# Editing a nanobody against ribosomal protein uL24

The target was large ribosomal subunit protein uL24 from Haloquadratum walsbyi.

Target sequence: MSKQPRKQRTRTETAPLHERQRAVRATLSDELREEYGQRNVRVNAGDTVEVLRGDDAGHEAEVVTVDLTETVIHVEDVTIEKADGEEVPRPLDSSNLRVTELNLEDSKREARLEEGDEQ

Starting nanobody, numbered sequentially along the chain: EVQLLESGGGLVQPGGSLRLSCAASGFTFRIHSMSWVRQAPGKGPEWVSGISSRGRRIYYADSVKGRFTISRDNSKNTLYLQMNSLRAEDTAVYYCAKNRGSLRRFGDFDYRGQGTLVTVSS

Modelled complex:
């Protein structure tokens, strides 16, 4: 897609490249695809997602954490209980999620989405 | 072993204010959305307000918008409901609830506490 490589490269020169390239992406809802002209998006904390498959299919919740190292997403209210009774977030694969609302508090993200620069 | 302990209820005149608290334990509070639910005498439960795990998304029933404020303090595992401009129809037992589903849907929760009674009477 047509990004502004010079602006993006300036920012990435101060950050590890693999962190950018390992962004976790998920499919956009049909409504969002039509609105932004994209099929998928880098998932951010604060986005709303629907779980498409698995034990939690049909669940819609806000993204709490995007774990770039393990390439998993944690959403609110979706947890597992360990043997000792401790409740921890169930790691979710982004291929099993659909973004239904975007967190646009970051105006840079919003601008990239409106210009079609968001990969 | 989920425990939700509500407090702050009482008798108050119309137009008055109360602040409810809910102390949570036995689960990881900071990753769960939470709700307040109330039940008036002789009626079924009514969802009042919900708040996302980080507090970014907040929703209210139409009957309380502009009068009630939900909040949370994840460092203290505590949920709050500030109730202003109270009316007789707000009389109910108020319950803190650990949500199971979306904040945009009423009544889908795993657990609730024993409740705290709010009586609004002139």
């Amino acid at each position: 897609m047509s990004k502004q490589p010079r602006k993006q490269r300036t920012r990435t020169e101060t950050a590890p490249l693999h962190e950018r390239q390992r962004a976790v992406r998920a499919t956009l809802s049909d409504e969002l695809r039509e609105e932004y002209g994209q099929r998928n998006v880098r998932v951010n904390a604060g986005d709303t997602v629907e779980v498409l498959r698995g034990d939690d299919a049909g669940h819609e919740a806000e993204v709490v954490t995007v774990d770039l190292t393990e390439t998993v997403i944690h959403v609110e209210d979706v947890t597992i209980e360990k043997a000792d009774g401790e409740e921890v977030p169930r790691p979710l694969d982004s291929s099993n999620l659909r973004v239904t609302e975007l967190n646009l508090e970051d105006s840079k993200r919003e601008a990239r989405l409106e210009e079609g620069d968001e990969q | 072993e989920v425990q939700l302990l509500e407090s702050g209820g009482g008798l108050v005149q119309p137009g008055g204010s109360l602040r409810l608290s809910c102390a949570a334990s036995g689960f990881t509070f900071r990753i769960h959305s939470m709700s307040w639910v109330r039940q008036a005498p002789g009626k079924g439960p009514e969802w009042v307000s919900g708040i996302s795990s980080r507090g970014r998304r907040i929703y209210y029933a139409d009957s309380v918008k502009g009068r009630f404020t939900i909040s949370r303090d994840n460092s203290k595992n505590t949920l709050y409901l500030q109730m202003n401009s109270l009316r007789a129809e707000d009389t109910a037992v108020y319950y803190c609830a650990k949500n199971r589903g979306s904040l945009r849907r009423f009544g889908d929760f795993d657990y609730r506490g024993q409740g705290t009674l709010v009586t609004v009477s002139s």

All structures, and every verdict on how an edit affected binding, were computed rather than measured.

## 1. I31F+R56F+L103S

I31F+R56F+L103S was predicted to be tolerated, with no net gain, so the starting design remained the parent. In CDR2, F56 gave up arginine's salt bridge to target E105 but lay against target G46, E62, N103 and E105. In CDR1, F31 traded target T79 for V64, while S103 in CDR3 gained a backbone hydrogen bond to target H59. Contacts lost by binder T28 and H32 may have offset the gains.

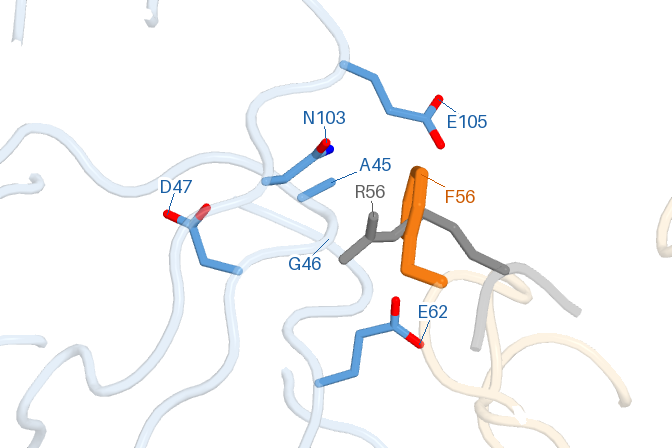
R56F beside target G46, E62, N103 and E105, with the old side chain gray, the new one orange and target residues blue. These views use one predicted model apiece and draw its polar contacts as dashes; only those that persist from model to model count as bonds in the text.

## 2. S53A

Predicted affinity increased with S53A, which became the parent. This CDR2 serine had hydrogen-bonded to target E76 through both backbone and hydroxyl. Alanine kept the backbone bond and rested against the glutamate, while neighboring binder R54 gained a backbone bond to target E62. The hydroxyl was apparently dispensable, and a methyl may have let the loop settle better.

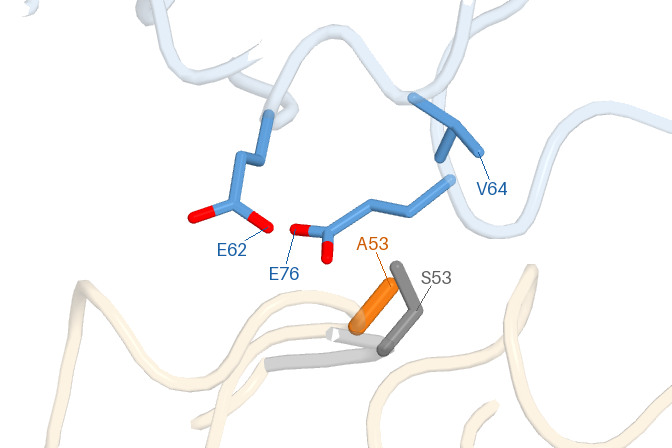
S53A with target E62, V64 and E76.

## 3. R104T

R104T left computed binding essentially unchanged and was not kept. Neither arginine nor threonine made a lasting target contact from this CDR3 position, which probably explains the indifference.

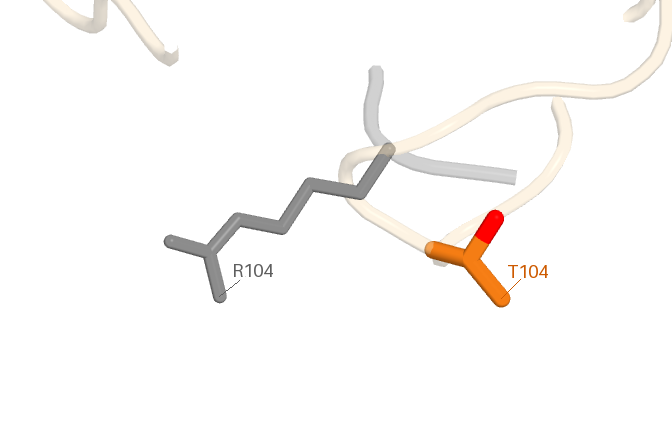
R104T, with the old binder overlaid on the new pose and no target residue near enough to draw.

## 4. S33H+R56N+R100M

S33H+R56N+R100M was predicted to be severely damaging, and the variant could not be placed reliably. In the parent, binder S33 hydrogen-bonded to target D77, binder R56 held target G46, N103 and E105, and binder R100 only grazed D77. Crowding at 33 or lost reach at 56 seemed the likelier causes, though neither was isolated.

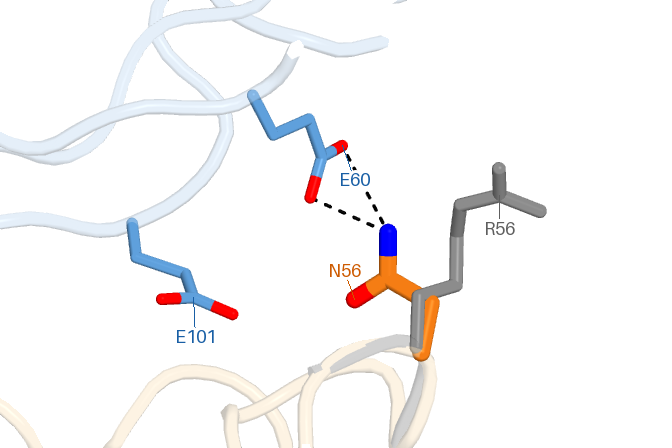
R56N with target E60 and E101, the old binder overlaid on the new pose.

## 5. S52H+A53T+G101Q

Computed binding went down sharply with S52H+A53T+G101Q, leaving no trustworthy model of the complex. Each edit enlarged a small binder residue that met the target directly: S52 at target E62, A53 at target E76 and G101 at target H59. There may simply have been too little room.

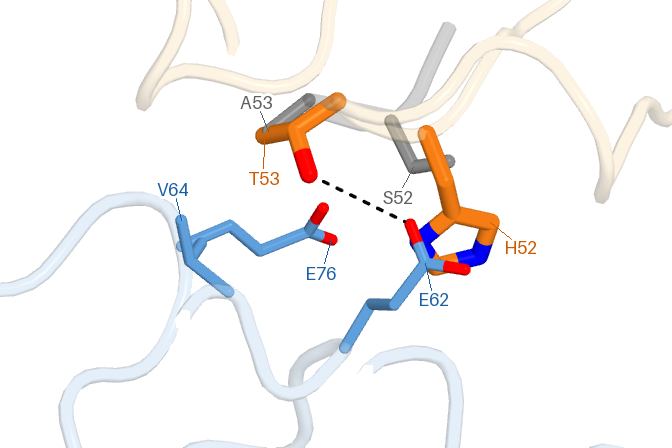
A53T and S52H near target E62, V64 and E76.

## 6. G101R

The G101R variant was expected to be a weaker binder and was dropped. This CDR3 position exchanged a backbone hydrogen bond to target H59 for a salt bridge to target D56. Meanwhile, binder H32 lost its hydrogen bonds to target D77 and E87, suggesting that the new charge pair did not repay the disturbance to CDR1.

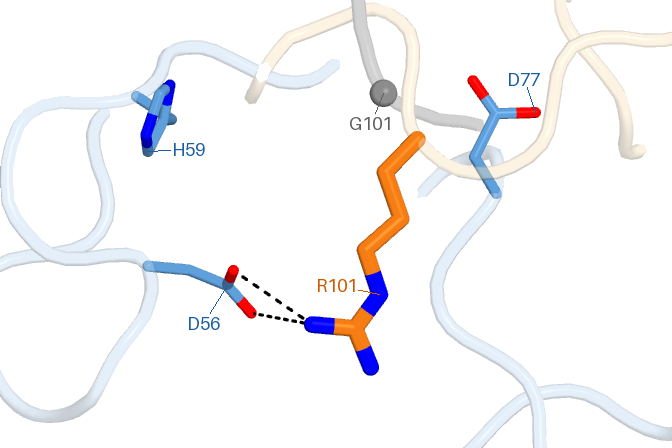
G101R with target D56, H59 and D77.

## 7. S52N+A53H+R54Y

S52N+A53H+R54Y was predicted to destabilize the complex greatly, and no dependable binding mode emerged. In the parent, this stretch of CDR2 lay close enough to target E62 and E76 to make backbone hydrogen bonds. Rings at binder positions 53 and 54 could have pushed it away, but the edits' effects could not be separated.

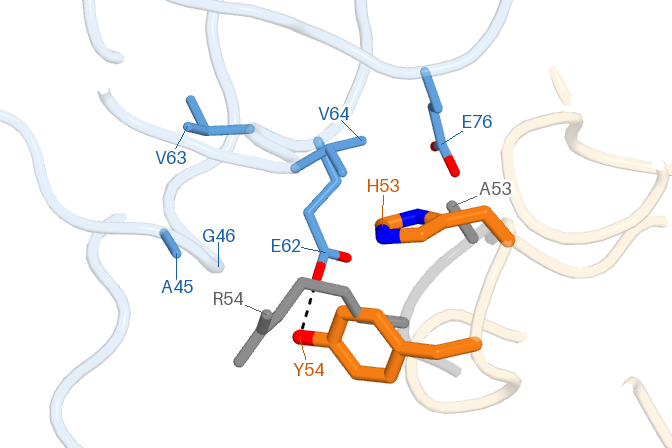
A53H and R54Y near target A45, E62, V64 and E76.

## 8. G101T

G101T alone made predicted affinity decrease steeply. The parent's glycine had a backbone hydrogen bond to target H59, whereas the variant's placement was too uncertain to read contacts from. A beta-branched residue may have been incompatible with the local shape of CDR3, which would fit the milder penalty for the more flexible arginine.

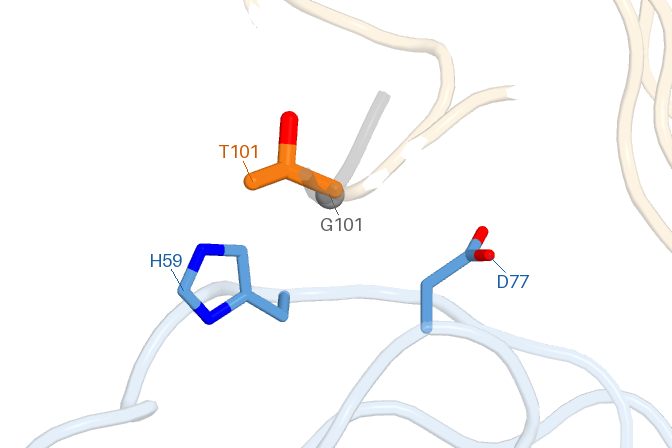
G101T with target H59 and D77.

## 9. R100N

R100N was predicted to be tolerated, and the parent stood. Binder R100 had only brushed target D77, and asparagine found no regular partner. Elsewhere in CDR3, S102 and L103 picked up target H59 and G58, perhaps balancing the lost salt bridge between binder K98 and target E87.

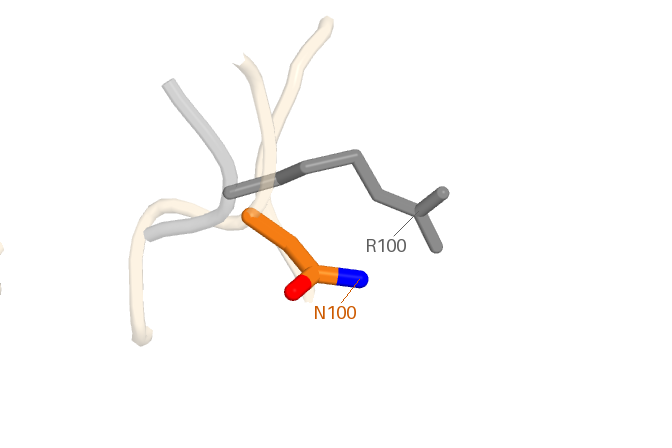
R100N, with no target residue close enough to show.

## 10. T28P+R56F+G101R

T28P+R56F+G101R was predicted to be advantageous and joined S53A in the new parent. In CDR1, P28 sat against target E87, which threonine had hardly reached. Binder F56 lost the salt bridge to target E105 but covered target G46, E62, N103 and E105, and binder R101 again paired with target D56.

G101R had been damaging alone, so its companions evidently mattered. This time binder H32 kept its hydrogen bonds to target D77 and E87, possibly because proline steadied CDR1, although no variant tested that separately.

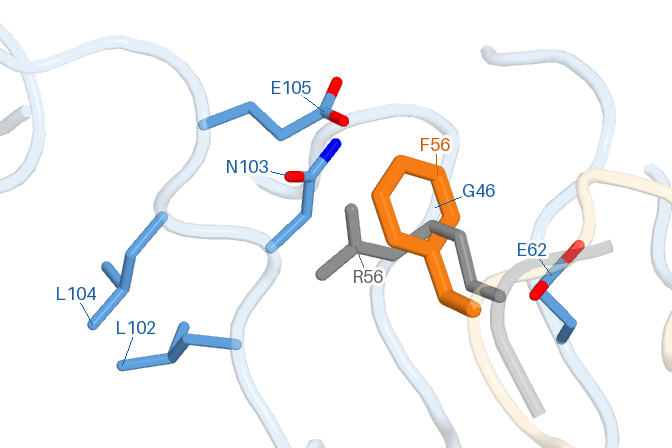
R56F with target G46, E62, N103 and E105.

## 11. H32R+K98H+S102Q

Predicted affinity held level with H32R+K98H+S102Q, which was not adopted. Binder R32 replaced histidine's hydrogen bonds to target D77 and E87 with salt bridges, and both it and binder Q102 bonded to target T79. However, binder H98 lacked lysine's bridge to E87, and binder S52 let go of target E62. The gains and losses seemed to cancel.

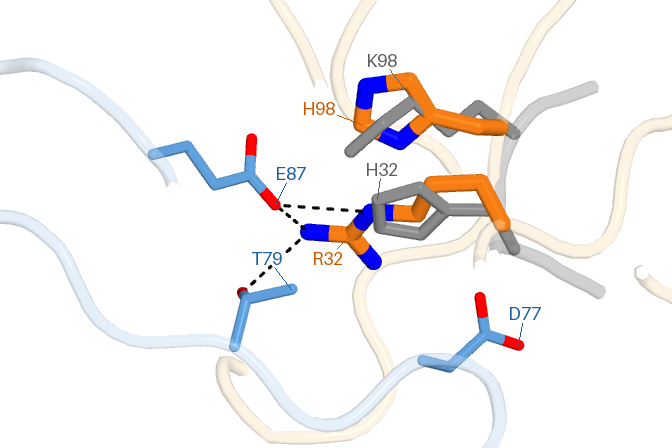
H32R and K98H with target D77, T79 and E87.

## 12. S52T

S52T was predicted to be neutral, so serine stayed. Threonine preserved the hydrogen bond to target E62 and also touched target E76, while binder R54 lost its backbone bond to E62. The site appeared to accept an extra methyl alongside the hydroxyl without benefiting from it.

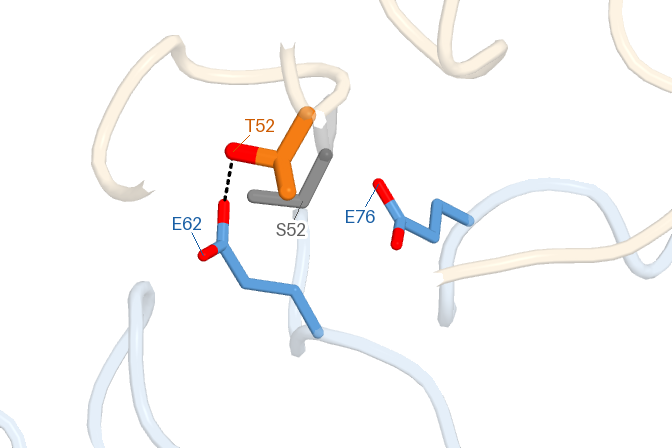
S52T with target E62 and E76.

## 13. R54T

With R54T, computed binding went down, and the parent was retained. Arginine had lain along target A45 and E62 and hydrogen-bonded to the backbone of target V64. Threonine bonded to E62 but reached neither A45 nor V64. That shorter reach, along with the lost bond from binder H32 to target D77, may account for the decline.

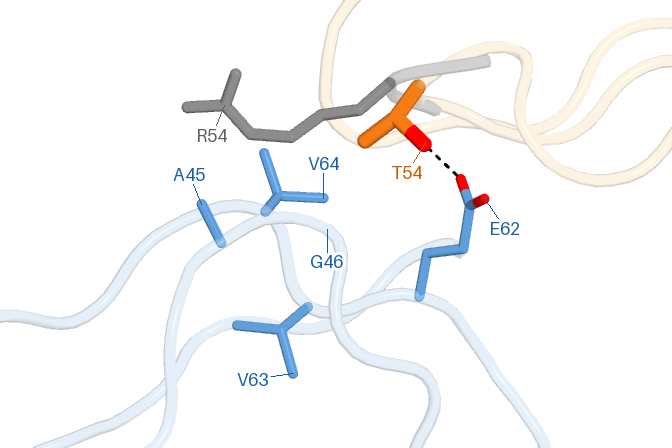
R54T with target A45, E62 and V64.

## 14. F27H+S52H+R54F

F27H+S52H+R54F was expected to give a far weaker binder, and its position on the target was unresolved. Binder F27 had been marginal, just skimming target E87, whereas S52 and R54 both engaged target E62. Suspicion therefore fell again on rings in this part of CDR2.

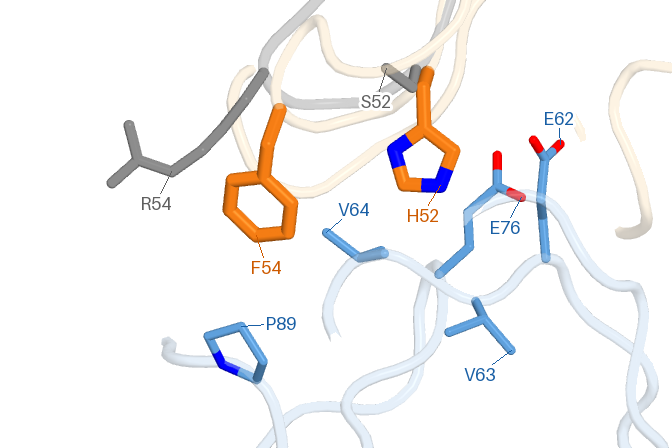
R54F and S52H near target E62, V64 and E76, the old binder overlaid on the new pose.

## 15. R54S+F56R+S102G

R54S+F56R+S102G made little difference to predicted affinity and was not carried forward. Binder S54 made only a hydrogen bond to target E62, and position 102 remained on the fringe of target D77. The restored binder R56 formed salt bridges to target E62 and E105, which may have compensated for the contacts surrendered at 54.

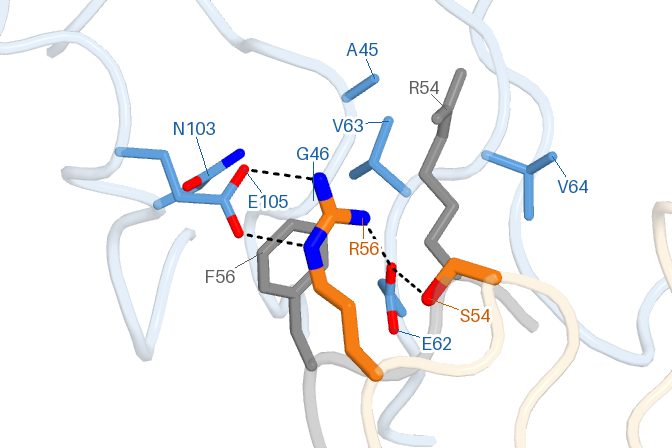
F56R and R54S with target G46, E62, N103 and E105.

## 16. I31K+H32R+R54Y

I31K+H32R+R54Y was predicted to be highly damaging, with no credible arrangement of the complex. Lysine put a charge where binder I31 had met the hydrophobic target V64 and P89, and tyrosine again placed a ring at 54. Either was a plausible cause, while H32R had been tolerated in another combination.

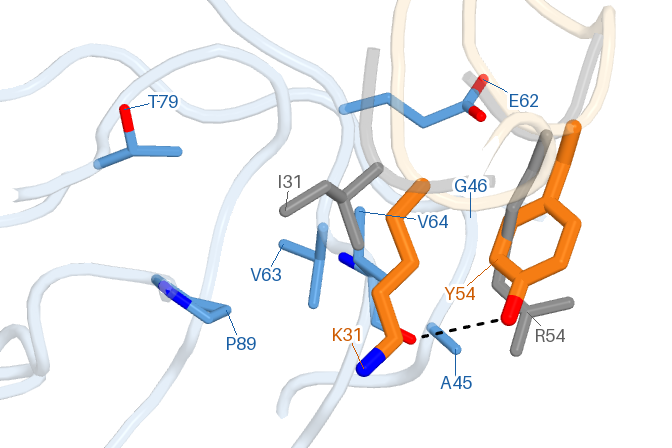
R54Y and I31K near target E62, V64, T79 and P89.

## 17. S52T+F56R+R101L

Predicted affinity decreased with S52T+F56R+R101L, and the variant was set aside. Binder L101 traded the salt bridge to target D56 for contact with target H59, D77 and V78. Binder T52 touched target E76 but no longer bonded to E62, and binder R54 lost hydrogen bonds to target E62 and V64. Salt bridges from binder R56 to target E62 and E105 apparently could not cover these losses.

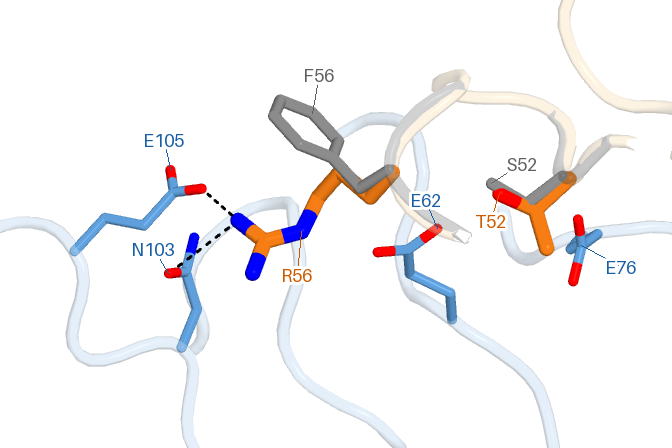
F56R and S52T with target E62, E76, N103 and E105, the old binder overlaid on the new pose.

## 18. I31F+R54T+N99P

I31F+R54T+N99P was predicted to stabilize the complex and was kept. Binder F31 retained isoleucine's contacts with target V64, D77 and P89 and extended to T65 and H74. In CDR3, P99 leaned on target D77, which asparagine had scarcely met, while binder T54 gave up target A45 and V64 to concentrate on E62.

The nanobody also shifted: its F56 left target G46 and E62, and its R57 gained hydrogen bonds to target G46 and T48 and a salt bridge to E62. Since R54T alone had been damaging, the gain presumably depended on one or both accompanying edits.

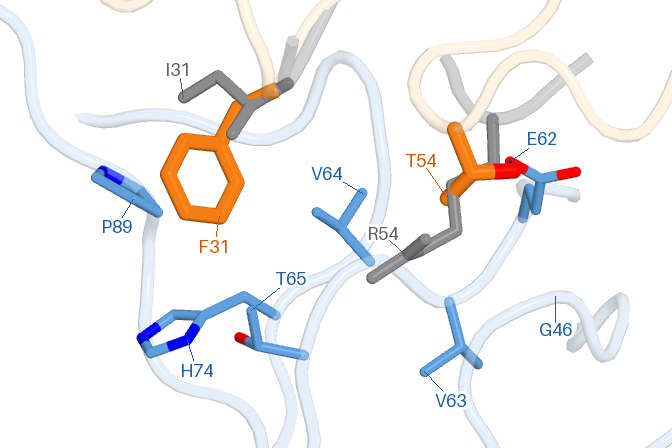
I31F and R54T with target E62, V64, T65, H74 and P89.

## The best design and what the target wants

The best design carried T28P+I31F+S53A+R54T+R56F+N99P+G101R. It was expected to be a much stronger binder than the start, although its interface was modelled with only moderate confidence.

Final sequence: EVQLLESGGGLVQPGGSLRLSCAASGFPFRFHSMSWVRQAPGKGPEWVSGISATGFRIYYADSVKGRFTISRDNSKNTLYLQMNSLRAEDTAVYYCAKPRRSLRRFGDFDYRGQGTLVTVSS

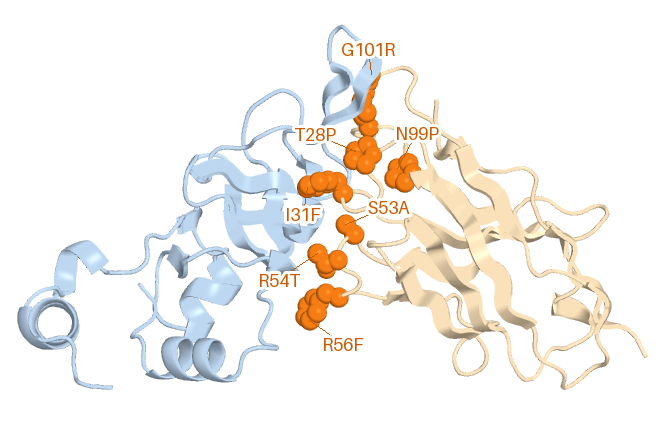
The whole final complex, with the target pale blue, the binder pale orange and side chains that differ from the start as orange spheres.

The predictions favored a binder that met this acidic surface with hydrogen-bond donors and well-placed positive charges while covering the hydrophobic patch at target V64 and P89. In CDR1, that meant isoleucine or phenylalanine at 31, a donor such as histidine or arginine at 32 for target D77 and E87, and the small S33 bonded to D77. Prolines at binder positions 28 and 99 bordered those same acids, though each arrived with other edits.

In CDR2, the models preferred compact residues facing target E62 and E76: serine or threonine at 52 and alanine at 53. Binder position 54 accepted arginine, or a small hydroxyl residue given suitable accompanying edits. Position 56 took phenylalanine or arginine against target N103 and E105. The final salt bridges ran from binder R57 to target E62 and E101, from binder K98 to target E87, and from binder R101 to target E81, in place of its earlier partner D56.

The predictions argued against threonine at binder position 101 and against rings at 52 to 54, although those rings were tested only in combinations. A new salt bridge was not sufficient in itself, and edits that lowered computed binding alone could still belong to a favorable set.